Side-chain changes in a nanobody against a hemerythrin-like protein

The target was a hemerythrin-like domain-containing protein from Rhodospirillales.

Target sequence: MPVLQWDDGLNVGVGFMDADHVVAAEQINGLADAADAAQRASLLAAFIDHCRHHFAREEGLMEKTGFFALGCHRGEHQRVLSELADVQAKLAAGESVDSYFRDDLPNWLMIHRNTMDAITAEFARSAGYTE

Starting nanobody, numbered sequentially along the chain: QWQLVESGGGLVQAGGSLRLSCTASGFTFIIDYMGWYRQTAGNEREWVAFIDYDGKTKYADSVKGRFTISRDNAKNTVYLQMNSLKPEDTAVYYCAAFVFIRGGFIALLIYWGQGTPVTVSS

Predicted complex (target, then binder):
Amino acid sequence: MPVLQWDDGLNVGVGFMDADHVVAAEQINGLADAADAAQRASLLAAFIDHCRHHFAREEGLMEKTGFFALGCHRGEHQRVLSELADVQAKLAAGESVDSYFRDDLPNWLMIHRNTMDAITAEFARSAGYTE
Amino acid sequence: QWQLVESGGGLVQAGGSLRLSCTASGFTFIIDYMGWYRQTAGNEREWVAFIDYDGKTKYADSVKGRFTISRDNAKNTVYLQMNSLKPEDTAVYYCAAFVFIRGGFIALLIYWGQGTPVTVSS
């Protein structure tokens, strides 16, 4: 069973955010179910790259719309990227990281989407942003 | 058990004024931000005004110069003074309280009031 089951009820209502979240959920499921450390390392590099691009787009939206909590939202993006780099180093060193990908990261995505991203999207739409 | 209680809504003629208030009770954390949203039938809620704990404000363009948000931290109460009201200001107005939760990561929690209807007649 996948660690994340994404459906339209989880969309935040901004097209690029919703599309990027679907990709992120698929990538997290792949990371949780990776066959070996080499595959997980490859998937993790792709996920980090996706996160960098996704976060840059979200932060651009927040700047364009004047989102009031931009500083805190950007700060959490920086924190999770640093965390992923640390996990990447642990994986490369042969340390066990299974619980991170099966529990911590999926939980983070759902909470981040339900709190920070939902409010960011709502604010953007109320400020006149259309996809 | 927390509560957000709005008051001050009602019917007013265009060009008139209303003052909304919202009192927060039962919160065990500092409320980092308070604000007002509004919603018309069939539409999503739209942001109106925002105020942080230190009193810094931000307004939607549609209300700038007409609405003033203020806050009394001792009473955990936020106010929205709405002047020069227009028919397009007709909506249900919702109080919102925003709390940052910090632990292993940062999350922003939002708490909603029940809403207070405002009708501006032409």

All structures and outcomes here were computed, so each verdict describes the predicted quality of an interface that no experiment has checked.

1. Phe105Trp, in CDR3, left the modelled interface about level with that of the starting design, the first parent. Phenylalanine lay against the target's Arg79, Trp108 and Ile111, and tryptophan kept those neighbours while also reaching Asn107. The larger ring fitted without evident benefit, so phenylalanine stayed.

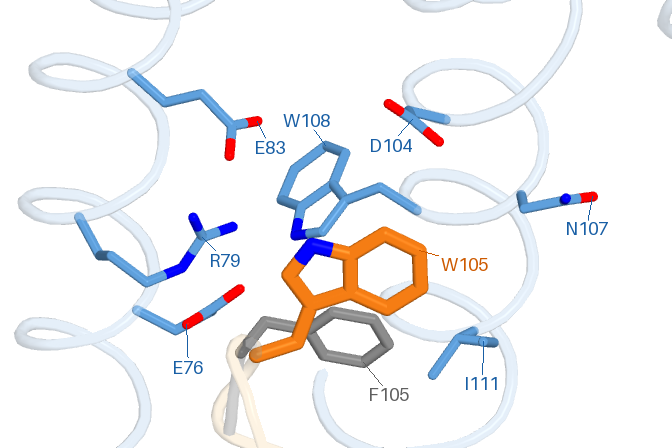
Phe105Trp, with the old side chain in gray, the new one in orange, and target residues including Arg79, Asn107, Trp108 and Ile111 in blue. Throughout, dashed lines are the polar contacts of just the one model drawn; the text goes by what most predictions agree on, which may be fewer bonds.

2. Phe50Asp, in CDR2, made little difference and was not kept. Aspartate still met the target's Phe68. Elsewhere, gains such as binder Phe100 reaching target Ala69 may have offset losses such as binder Lys58 leaving target Gly66.

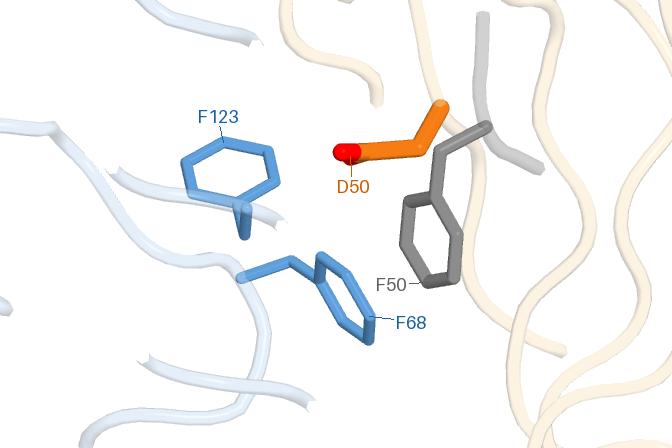
Phe50Asp beside the target's Phe68 and Phe123.

3. With Phe105Lys, the modelled interface deteriorated, and the parent stood. The mutant could not be placed reliably on the target, so its contacts were unknown. A flexible, charged chain was probably a poor substitute for a ring beside the target's hydrophobic Trp108 and Ile111 and positive Arg79.

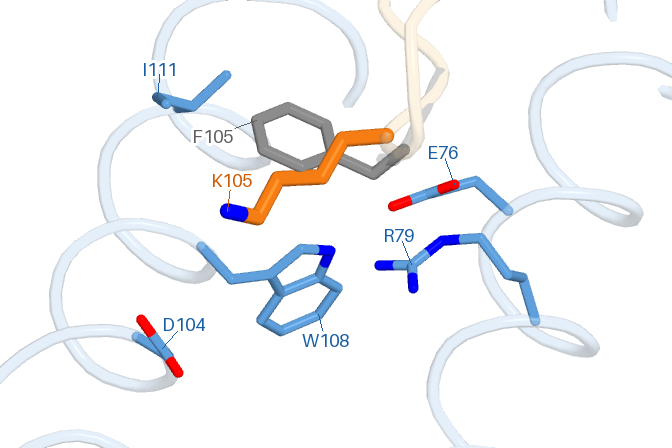
Phe105Lys with target residues Arg79, Trp108 and Ile111.

4. The CDR3 mutant Gly104Glu fared much like the parent and was set aside. Glycine's backbone hydrogen bond to target Arg79 disappeared, and the glutamate sat near the like charge of target Asp104. Neither apparent drawback seemed to matter much.

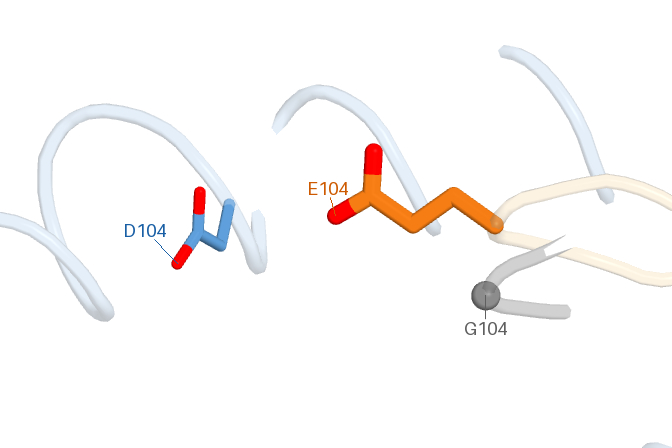
The binder's Gly104Glu near the target's Asp104.

5. Phe100Val, in CDR3, improved the modelled interface greatly, and this mutant became the parent. Valine kept the contact with target Cys72. Binder Tyr33 now reached target Ala69, and binder Ile106 and Leu108 met target Met116, although the hydrogen bond from Gly104 to target Arg79 was lost. Removing the bulky ring may have let the surrounding loops settle closer.

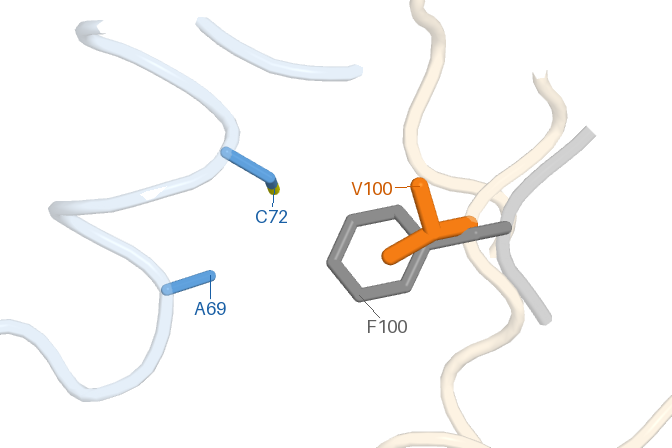
Phe100Val beside the target's Ala69 and Cys72.

6. The modelled interface improved with Gly104Pro, which was carried forward. Both residues only grazed target Arg79, so contacts did not explain the gain. Proline restricts a backbone that glycine leaves flexible, and it may have steadied CDR3.

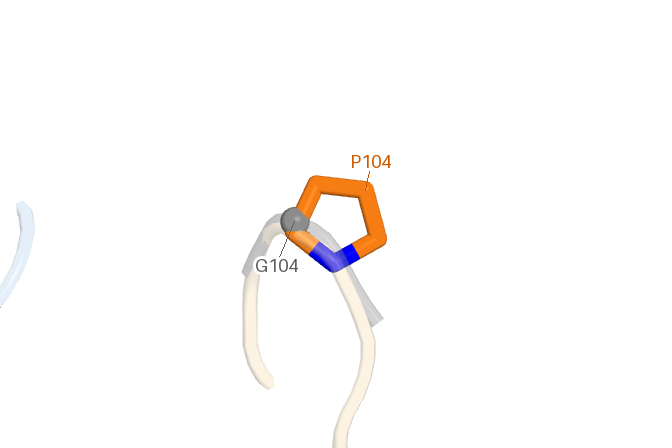
Gly104Pro, with no target residue near enough to be drawn.

7. Tyr33Phe, in CDR1, left the modelled interface essentially unchanged, and tyrosine was retained. Either ring rested on the target's Phe68 and Ala69, suggesting that the hydroxyl contributed little.

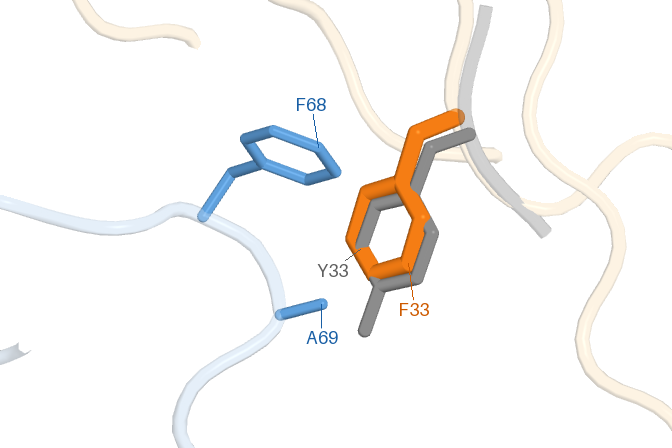
Tyr33Phe with target residues Phe68 and Ala69.

8. Ile106Arg, in CDR3, was roughly neutral and did not replace the parent. Arginine traded contact with target Met116 for Gly75, while still touching target Glu76 and hydrogen-bonding to it. That bond came from the binder's backbone, which may explain why so different a side chain was tolerated.

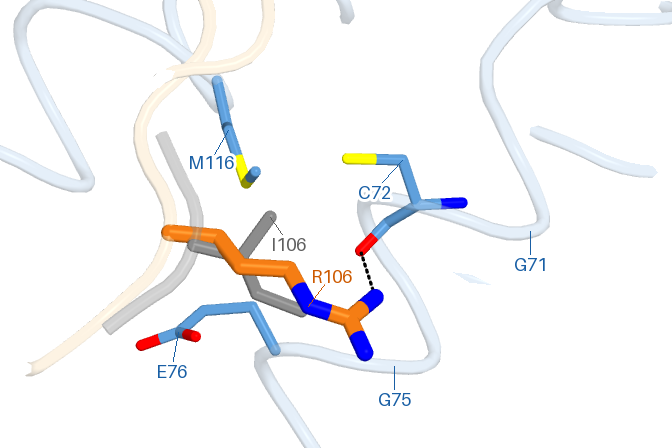
Ile106Arg among the target's Gly75, Glu76 and Met116.

9. With Ile106Leu, the modelled interface improved, giving a new parent. Leucine preserved the packing and backbone hydrogen bond with target Glu76 but no longer touched Met116. No added contact accounted for the result, though moving the side chain's branch away from the backbone may have eased the loop's fit.

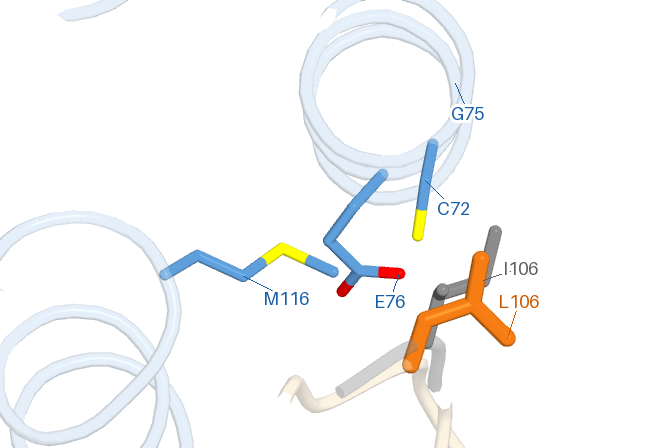
Ile106Leu near the target's Cys72, Glu76 and Met116.

10. Tyr33Leu made the modelled interface deteriorate sharply and was dropped. Leucine still touched target Phe68 but lost Ala69, and the binder's framework residue Trp47 lost its packing against target Ser126. Since phenylalanine had been tolerated, a flat ring appeared to matter more than hydrophobicity alone.

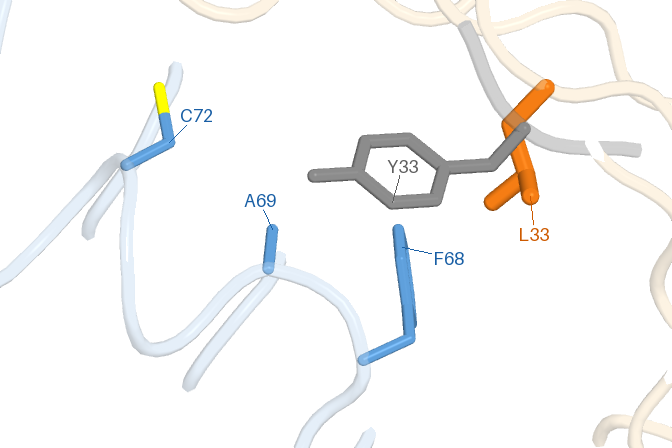
Tyr33Leu beside the target's Phe68, Ala69 and Cys72.

11. After Pro104Tyr, the modelled interface deteriorated, so proline stayed. Tyrosine made a hydrogen bond to target Glu83, whereas proline had only brushed Arg79. The new bond was apparently worth less than proline's hold on the loop's shape.

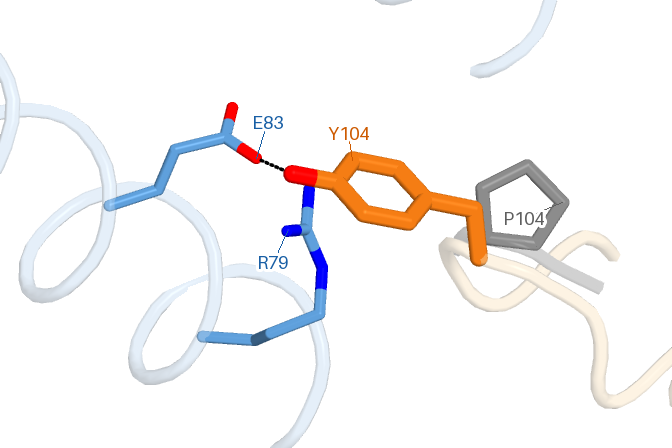
Pro104Tyr with target residues Arg79 and Glu83.

12. Val100Trp caused a large deterioration of the modelled interface and was discarded. Tryptophan touched target Ala69 and Met116 as well as Cys72, but binder Phe105 lost target Arg79, and binder Trp47 no longer lay against target Ser126. Like the original phenylalanine, a large ring here probably disturbed the fit of other residues.

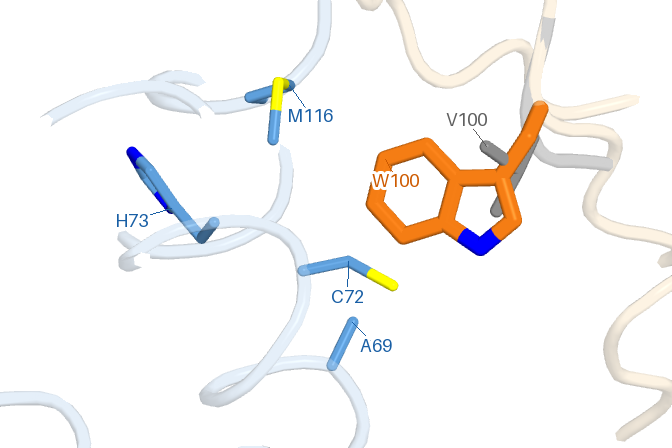
Val100Trp among the target's Ala69, Cys72, His73 and Met116.

13. The modelled interface deteriorated with Phe105Leu, leaving the parent in place. Leucine kept the target's Trp108 and Ile111 but lost Arg79. An aromatic face can lie along an arginine side chain, a role that leucine seemed unable to fill.

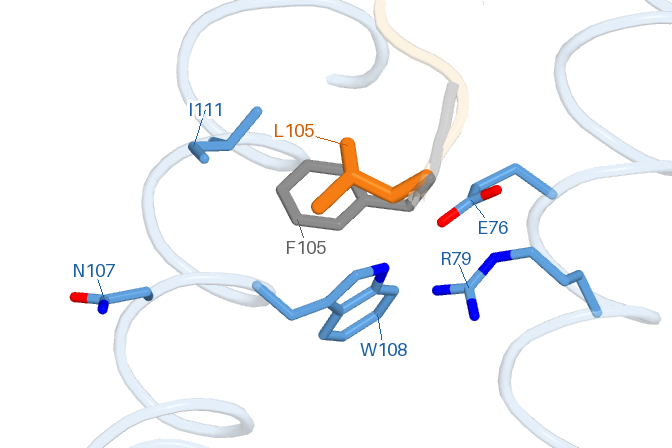
Phe105Leu near the target's Arg79, Trp108 and Ile111.

14. In the Tyr33Val mutant, the modelled interface deteriorated, and tyrosine was kept. Valine held target Phe68 but missed Ala69, again pointing to the value of a ring. Binder Leu106 gained contact with target Cys72, though it was unclear why valine cost less than leucine had.

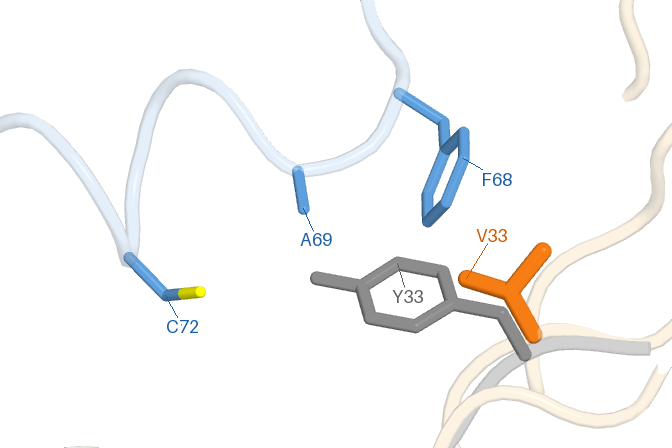
Tyr33Val with target residues Phe68, Ala69 and Cys72.

15. Phe105Gly led the modelled interface to deteriorate and was not adopted. Without a side chain, the position lost target Trp108 and Ile111 and only skimmed Glu76 and Arg79. A new backbone hydrogen bond between binder Pro104 and target Arg79 evidently did not make up for the missing ring.

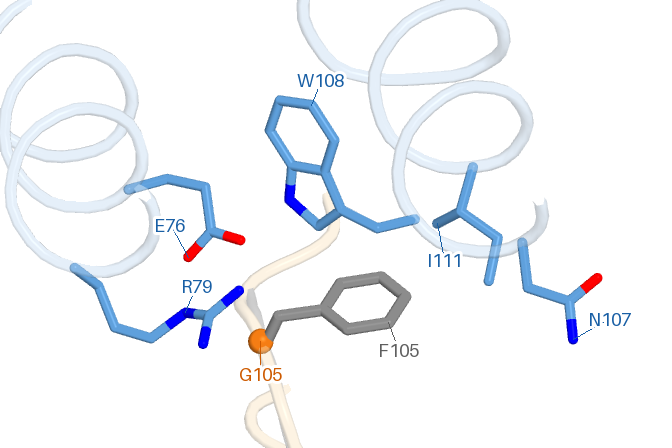
Phe105Gly beside the target's Glu76, Arg79, Trp108 and Ile111.

16. With Tyr33Asp, the modelled interface deteriorated severely, and the parent remained. No dependable binding arrangement emerged from which to read contacts. A short, charged side chain was presumably ill suited to the nonpolar patch formed by target Phe68 and Ala69.

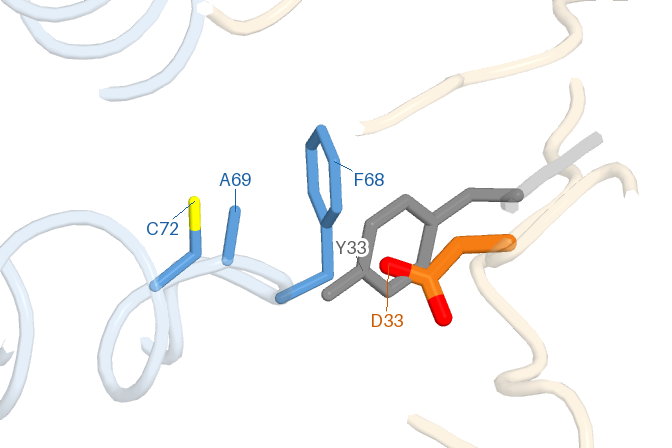
Tyr33Asp near the target's Phe68, Ala69 and Cys72.

17. Phe50Trp improved the modelled interface and was taken into the parent. Tryptophan maintained the contacts with target Phe68 and Phe123 and added a hydrogen bond to the backbone of target Gly66, while binder Leu106 reached target Cys72. Aspartate had been neutral in an earlier parent, so the gain may have owed more to the indole's hydrogen-bond donor than to simply having a ring.

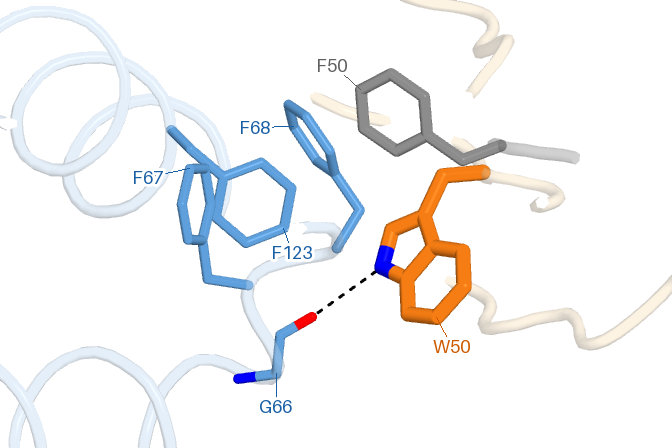
Phe50Trp among the target's Gly66, Phe67, Phe68 and Phe123.

18. With Ile110Gln, in CDR3, the modelled interface improved, and the change was kept. Glutamine lay against target Ile119 as isoleucine had, and it also hydrogen-bonded to target Glu122. A carbon stem with an amide tip seemed to suit this boundary between nonpolar and charged surface.

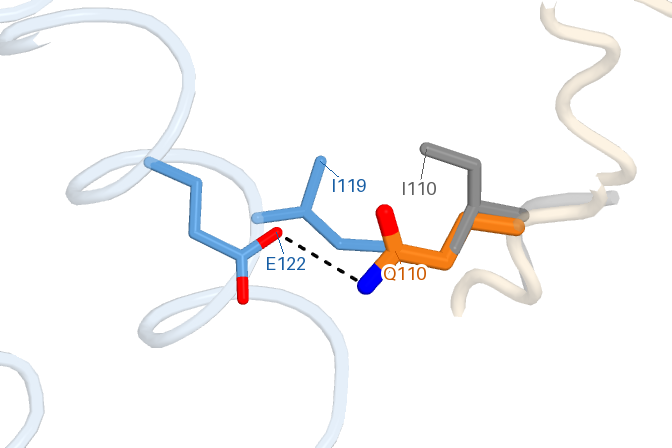
Ile110Gln beside the target's Ile119 and Glu122.

The best design of the series was Phe50Trp+Phe100Val+Gly104Pro+Ile106Leu+Ile110Gln. Its interface was predicted with confidence and was greatly improved over that of the starting nanobody.

Final sequence: QWQLVESGGGLVQAGGSLRLSCTASGFTFIIDYMGWYRQTAGNEREWVAWIDYDGKTKYADSVKGRFTISRDNAKNTVYLQMNSLKPEDTAVYYCAAFVVIRGPFLALLQYWGQGTPVTVSS

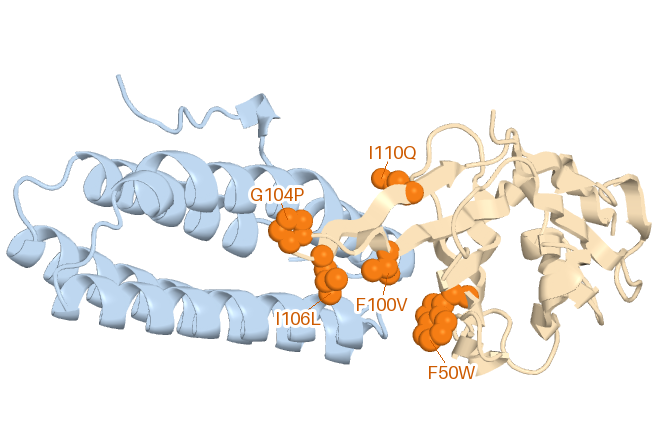
The whole final complex, with the target in pale blue, the binder in pale orange and the side chains that differ from the start as orange spheres.

The predictions favored a binder that covered two target patches with aromatic rings. Binder Tyr33, Trp50 and Phe98 gathered around Phe68 in a target loop, while binder Phe105 lay across Arg79, Trp108 and Ile111 on the target's helices. Tyrosine or phenylalanine served at position 33, and phenylalanine or tryptophan at 105. In the framework, Trp47 met target Phe123, Ser126 and Ala127, although it was never varied.

Around those rings, the models preferred a compact valine at binder position 100, a rigid proline at 104, and leucine at 106, with its backbone bonded to target Glu76. They also favored side chains that added a hydrogen bond while preserving existing packing, as Trp50 and Gln110 did. They disfavored non-aromatic residues at 33 and 105, large rings at 100, and exchanging proline for tyrosine at 104, even when the new side chain made additional contacts.